Side-chain preferences of a minibinder against a nucleotidyl transferase domain

A tyrosine on a β-strand, offering both its ring and its backbone to a partner, marks the site considered here on a polymerase nucleotidyl transferase domain-containing protein from Nitrobacteraceae. Around it lie acidic side chains and a small nonpolar patch.

Target sequence: MDKVVTIAERDAREAARRRSAADAIIAKLKAFAISRGGRFLVFGSAAVDAMSSESDLDVVVDFPSDREGEAVDFVEDLSRIHDLPVDYYLRSLASERFLARIANEAVTLS

The starting minibinder has 67 residues and two helices: LREKIARIKGMIRQAEENLADAIRLYGENLGSESMSKVLRRQIPFRKRRIAELKRELAEAEEALRRL

Structure prediction before any mutation:
């Protein structure tokens, strides 16, 4: 018989799961960037080690135009494989305001 | 619990801004098939995130009310 889980216990378990999934995705994104000659920028709660049970992984895709689609597809595959929502942003479409907002926290994967 | 509620409300505000940005960029990039295709996928993703966060907010607010 399964033990009754409190909301706090459930949230803590989910936050830990999301942190672990994010770490796995980040490692694979770094390897992909090295292999394919681009970079990803991780920002948001994952970048400042503040992931909660509600957090997704936030990533900027910074690849040459001929590899950008491939990089996006890879991000989407990793999100499915690790069961973690990944919100991605194309560097080619990023505003100055957006880039300034994430500059202090962003972690480059390359 | 109150900290969780505040955090989720902030996340919803940010997610709503992100959705608005995706919609705007989609309209601005209709001439690029590759960019509009990516943006078309992002819009439903961001809508799902907002719905999910609103569900979490409702659960958290209910839990607080029961204290």
């Amino acid at each position: 018989m399964d033990k009754v889980v409190t909301i706090a216990e459930r949230d803590a378990r989910e936050a830990a799961r999301r942190r672990s999934a994010a770490d796995a995705i980040i490692a694979k994104l770094k390897a992909f960037a090295i292999s394919r000659g681009g970079r990803f920028l991780v920002f948001g709660s994952a970048a400042v080690d503040a992931m909660s049970s509600e957090s997704d992984l936030d990533v900027v895709v910074d690849f040459p135009s001929d590899r950008e689609g491939e990089a996006v597809d890879f991000v989407e595959d990793l999100s499915r494989i690790h069961d973690l929502p990944v919100d991605y942003y194309l560097r080619s479409l990023a505003s100055e305001r957006f880039l300034a907002r994430i500059a202090n926290e962003a972690v480059t994967l390359s | 619990l109150r900290e969780k509620i505040a955090r989720i409300k902030g996340m919803i505000r940010q997610a709503e801004e992100n959705l608005a940005d995706a919609i705007r960029l989609y309209g601005e990039n209709l001439g690029s098939e590759s960019m509009s295709k990516v943006l078309r996928r992002q819009i439903p993703f961001r809508k799902r995130r907002i719905a999910e966060l609103k569900r979490e907010l409702a659960e958290a607010e209910e839990a607080l009310r029961r204290l």

Binder helix 2 lies against the strand carrying that tyrosine, the target's Tyr88. Helix 1 runs from the target loop containing Ser52 and Glu54 to the loop containing Leu93. All structures and changes in binding described here come from computation, and none has been checked by experiment. Each variant is made from and compared with the template, the best design up to that point.

(1) With N29Q/M35K, predicted affinity rises, and the variant becomes the template. Met35, on binder helix 2, only rests against the target's Leu93. Lysine keeps that contact and adds a salt bridge to target Glu68 and a hydrogen bond to Ser92. In the binder's loop, Gln29 reaches Leu93, which the shorter asparagine merely grazes. Either replacement could account for the gain.

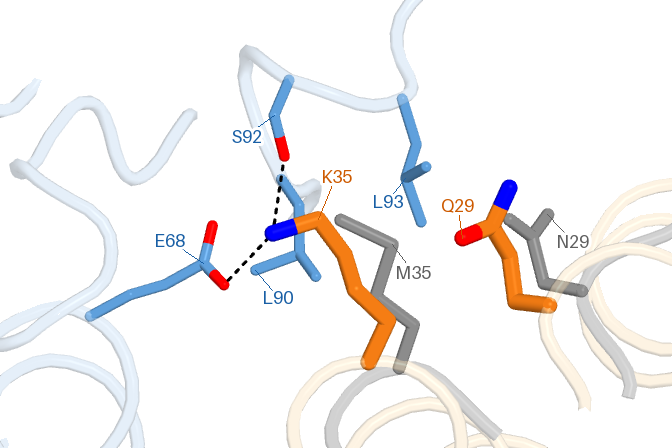
N29Q/M35K beside target Glu68, Ser92 and Leu93, with old side chains in gray, new ones in orange and target residues in blue. Each close-up shows one of several predicted models, with close polar atoms joined by dashes; only those that persist from model to model count as bonds in the text.

(2) L39Y is predicted to destabilize the complex greatly and is set aside. Leu39 of helix 2 sits against the target's Leu93, whereas the tyrosine variant cannot be placed reliably on the target. A bulky ring may not fit between the two surfaces, but there are no new contacts to show this.

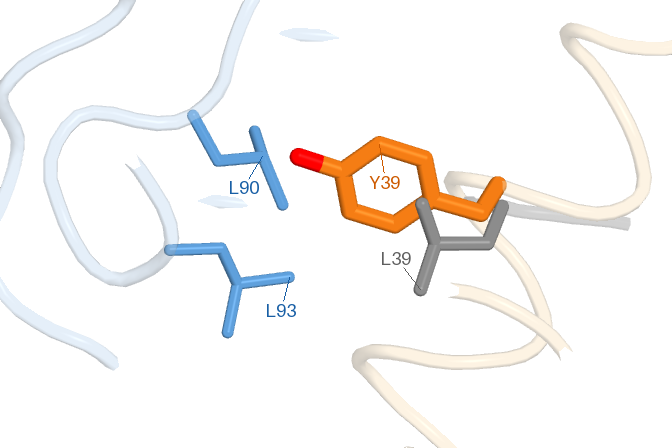
L39Y near target Leu90 and Leu93.

(3) I8K/E59D ranks far lower, so the template stands. Lys8 on helix 1 touches the target's Glu54, as isoleucine does, without forming a salt bridge. Shortening Glu59 on helix 2 breaks its bridge to target Arg10. The binder's Arg7 also stops packing against target Ser52, and its Gln42 loses a hydrogen bond to the Tyr88 backbone, suggesting a disturbance beyond either position.

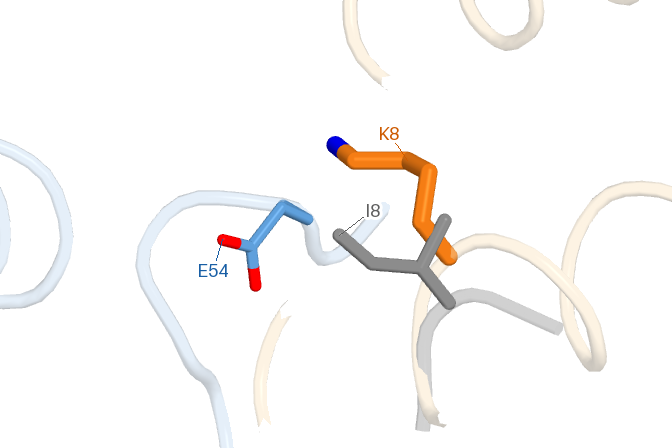
I8K beside target Glu54.

(4) V38I brings a large predicted gain and is carried forward. Valine and isoleucine at this helix 2 position meet the same target residues: Val72, Tyr88 and Leu90. The extra carbon probably fills this nonpolar patch more completely while preserving the β-branched shape.

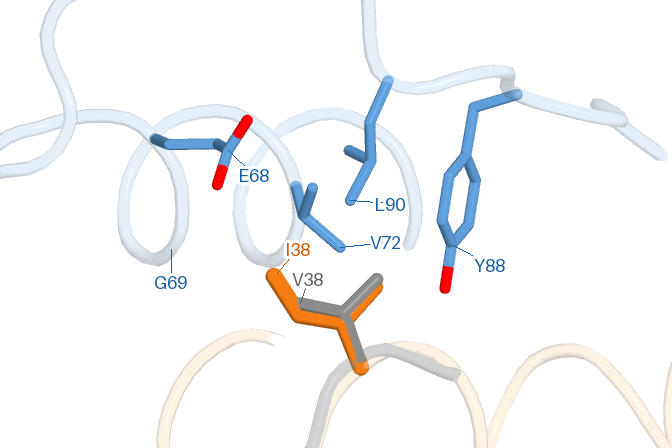
V38I among target Val72, Tyr88 and Leu90.

(5) The L25F variant is a poorer predicted binder and is not kept. On helix 1, both leucine and phenylalanine lean on the target's Leu93, so the contacts alone do not explain the loss. A flat, rigid ring may match that surface less well than a branched aliphatic chain.

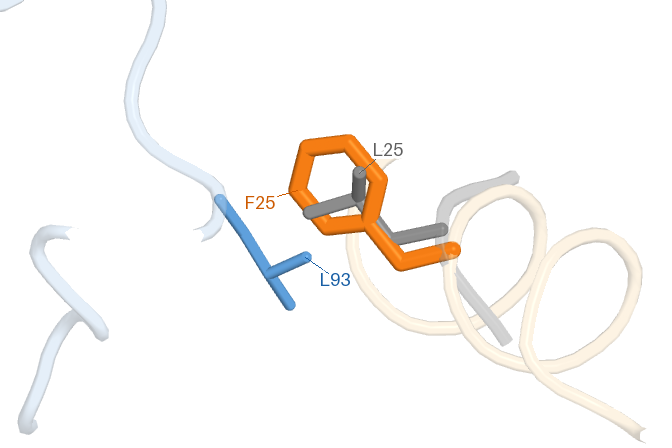
L25F next to target Leu93.

(6) Under L25A/R46S, predicted affinity falls steeply, and neither replacement is retained. In the template, Leu25 covers target Leu93, while Arg46 on helix 2 forms a salt bridge with target Asp87 and a hydrogen bond to the Tyr88 backbone. Alanine and serine are probably too short for these roles. The variant yields no trustworthy model of the complex, and the loss cannot be divided between the replacements.

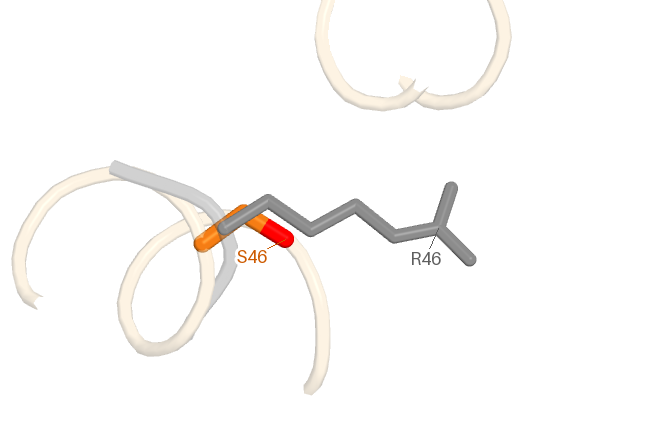
R46S, with the old binder superimposed on the new pose and no target residue near enough to draw.

(7) I8L/K35R ranks about level with the template, which is retained. The binder's Leu8 meets target Glu54 just as isoleucine does. Arg35 preserves the bridge to target Glu68 and the contact with Leu93, and is modelled with a hydrogen bond to Ser92. Both replacements conserve the original chemistry, which plausibly explains the tolerance.

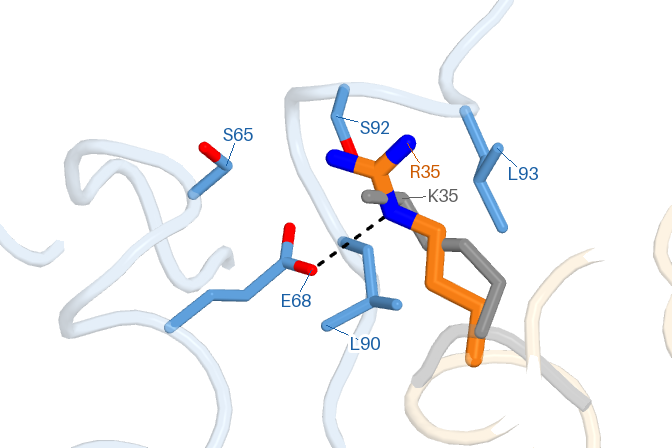
K35R with target Glu68, Ser92 and Leu93.

(8) R7F/K35L produces a large predicted loss and is dropped. Arg7 on helix 1 makes a hydrogen bond to target Ser52 and a salt bridge to Glu54, whereas phenylalanine simply lies against Ser52. The binder's Leu35 still touches Leu93 but cannot pair with Glu68, and its Ile8 parts from Glu54. Removing two charge pairs is the likely cause, although their shares are unknown.

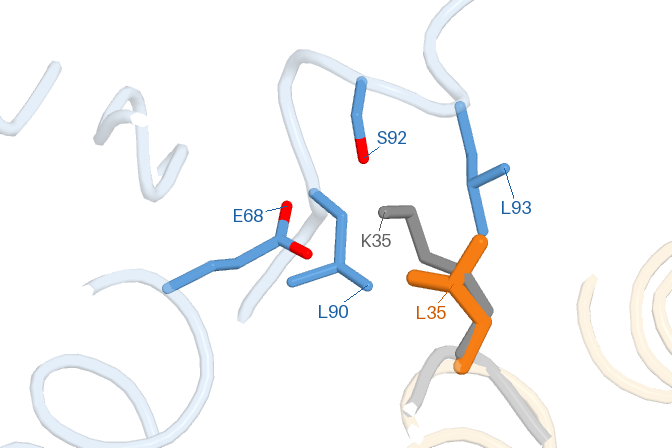
K35L with target Glu68, Ser92 and Leu93.

(9) L25G ranks far lower, and leucine stays. Without a side chain, binder position 25 has no lasting contact with the target's Leu93, and glycine may also loosen helix 1. Taken with the phenylalanine variant, this suggests that a medium-sized aliphatic residue suits the position.

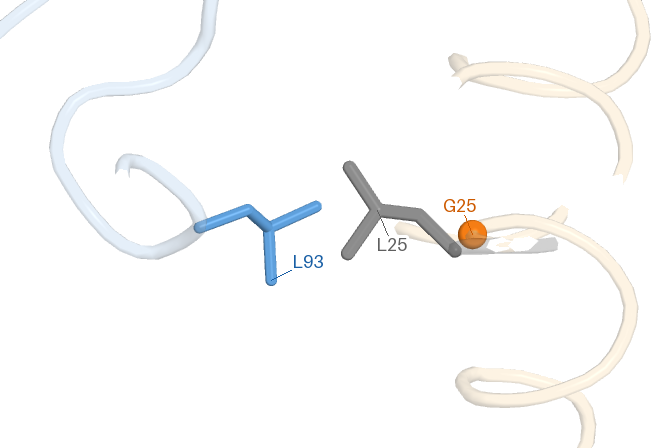
L25G next to target Leu93.

(10) Q29N/E56F is predicted to stabilize the complex and becomes the template. Glu56 on helix 2 holds a negative charge close to the target's Glu54. Phenylalanine keeps the packing there and presumably relieves the repulsion. Binder position 29 returns to asparagine and gives up most of its contact with Leu93, which makes Phe56 the likelier contributor, though no variant isolates it.

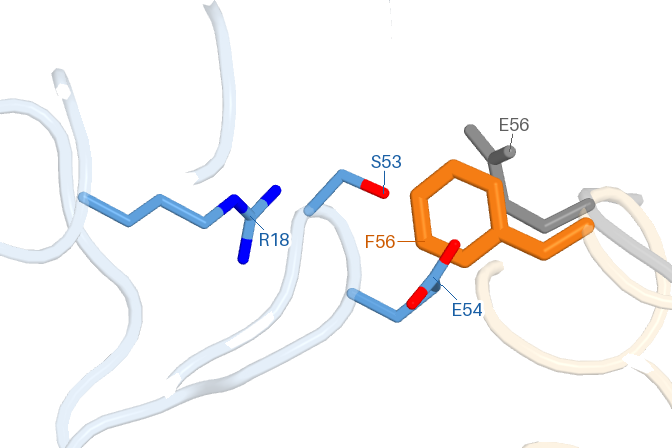
E56F near target Arg18, Ser53 and Glu54.

(11) I8V/I38S is a much poorer predicted binder and goes no further. The binder's Val8 still touches target Glu54. Ser38 exchanges packing on the target's Val72, Tyr88 and Leu90 for a backbone hydrogen bond to Tyr88. Nearby, binder Leu25 separates from Leu93 and binder Lys35 loses its bridge to Glu68. Given the effect of V38I, vacating the nonpolar patch is probably the main cost.

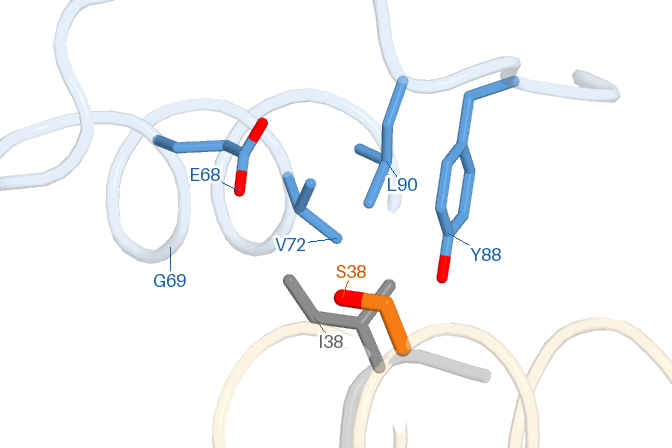
I38S among target Val72, Tyr88 and Leu90.

(12) Q42I/P44G ranks higher, and both replacements on helix 2 enter the template. Ile42 gives up glutamine's hydrogen bond to the backbone of target Tyr88 but still packs against that residue, while the binder's Ile38 ceases to. Binder Arg46 gains a contact with target Tyr89. Position 44 has no persistent target contact in either form, but proline strains a helix and its removal may let this one settle. Nonpolar packing, backbone geometry or both may be responsible.

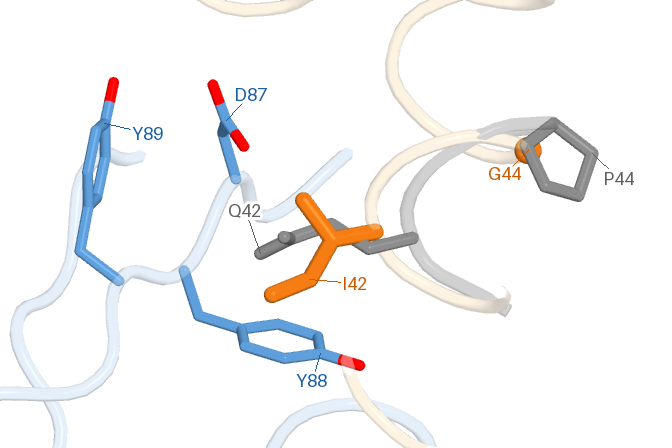
Q42I/P44G with target Asp87, Tyr88 and Tyr89.

(13) With I8K/R49K, predicted affinity falls, leaving the template as it is. Lys49 on helix 2 keeps the salt bridge to target Asp56 and avoids arginine's close approach to target Arg18, but loses the hydrogen bond to the Glu54 backbone. The binder's Lys8 now pairs with Glu54, while its Lys4 ceases to and its Arg7 no longer packs against Ser52. The new bridge therefore seems only to displace an existing one, and either replacement may contribute to the loss.

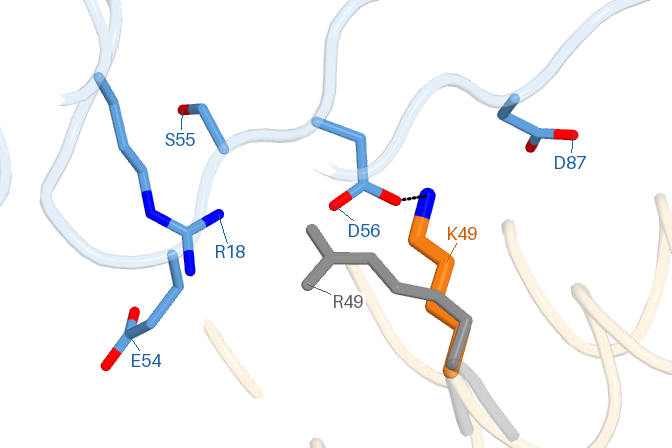
R49K with target Arg18, Glu54 and Asp56.

(14) F45R/K47R leaves predicted affinity essentially unchanged and is not adopted. Phe45 on helix 2 lies over the target's Pro85, Val86 and Asp87. Arginine instead contacts target Glu76 and Tyr88, with hydrogen bonds to Ser79 and the Val86 backbone, apparently an even exchange. Neither residue at binder position 47 engages the target consistently.

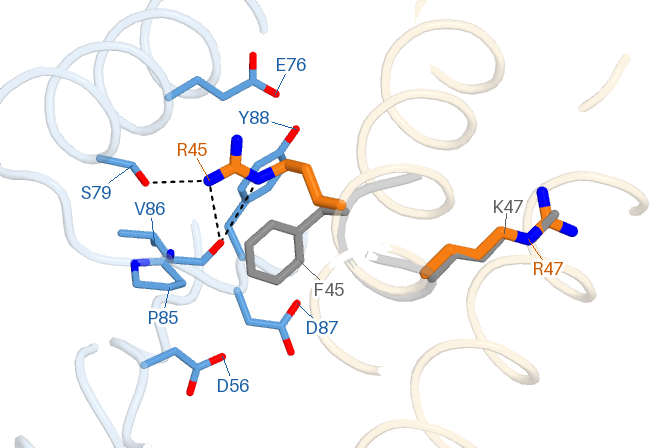
F45R/K47R with target Glu76, Ser79, Val86 and Tyr88.

(15) F45I makes no appreciable difference to the ranking, so phenylalanine remains. Isoleucine also shifts toward target Glu76 and Tyr88, and a salt bridge appears between binder Glu52 and target Arg18. These contacts may offset those lost along the strand.

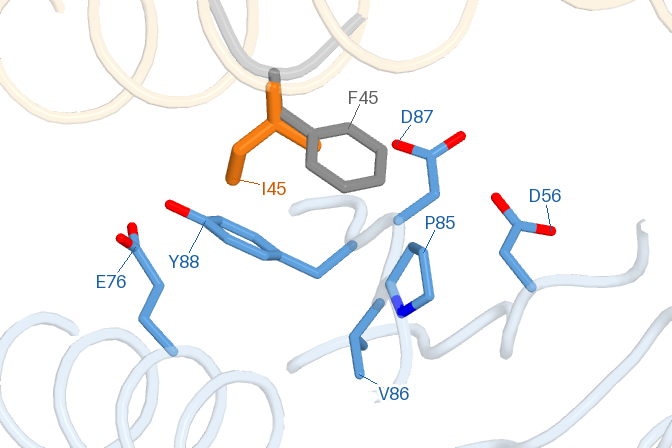
F45I with target Glu76, Pro85 and Tyr88.

(16) I8L/F45R gives neither a clear predicted gain nor a loss, and the template is kept. The binder's Leu8 maintains the contact with target Glu54, and its Arg45 again meets Glu76 and Tyr88 and bonds to Ser79 and the Val86 backbone. Both replacements thus appear tolerated in two different pairings.

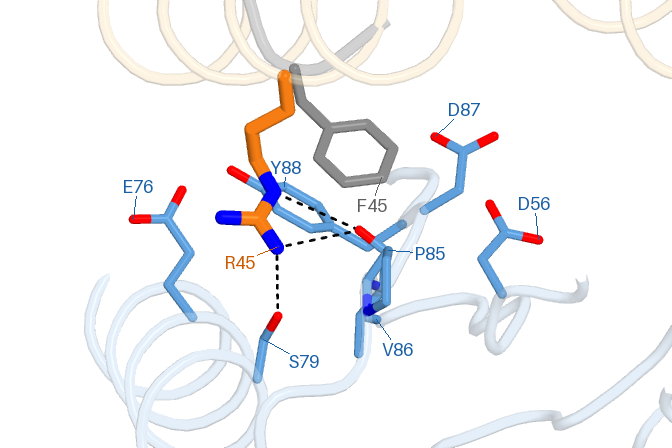
F45R with target Glu76, Ser79, Val86 and Tyr88.

The best design overall is variant 12, which carries M35K/V38I/Q42I/P44G/E56F and ranks far higher than the start.

Final sequence: LREKIARIKGMIRQAEENLADAIRLYGENLGSESKSKILRRIIGFRKRRIAELKRFLAEAEEALRRL

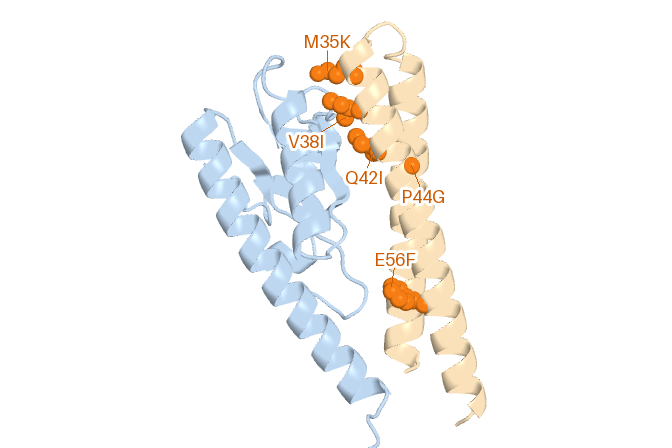
The final complex, with the target in pale blue, the binder in pale orange and side chains that differ from the start as orange spheres.

Against this target, the predictions favor well-fitted aliphatic side chains surrounded by positive charges. The clearest preference is for isoleucine at binder position 38, over target Val72 and Leu90, and for leucines at 25 and 39, against target Leu93. Isoleucine at 42, beside target Tyr88, is favored together with removal of the proline at 44.

The preferred charge pairs, supported only by combined replacements, join binder Arg7 to target Glu54, lysine or arginine at 35 to Glu68, Arg46 to Asp87 and Arg49 to Asp56. The binder's Lys4 and Arg41 also bridge to acidic residues but are never varied. An uncharged residue such as phenylalanine appears to suit position 56, position 8 accepts isoleucine or leucine, and position 45 accommodates phenylalanine, isoleucine or arginine.

The predictions argue against aromatic rings at binder positions 25 and 39 and against glycine at 25. Less directly, they disfavor a small polar residue at 38, lysine at 8, a shortened acid at 59, a negative charge facing target Glu54, and removal of the basic side chains that meet the target's acidic surface.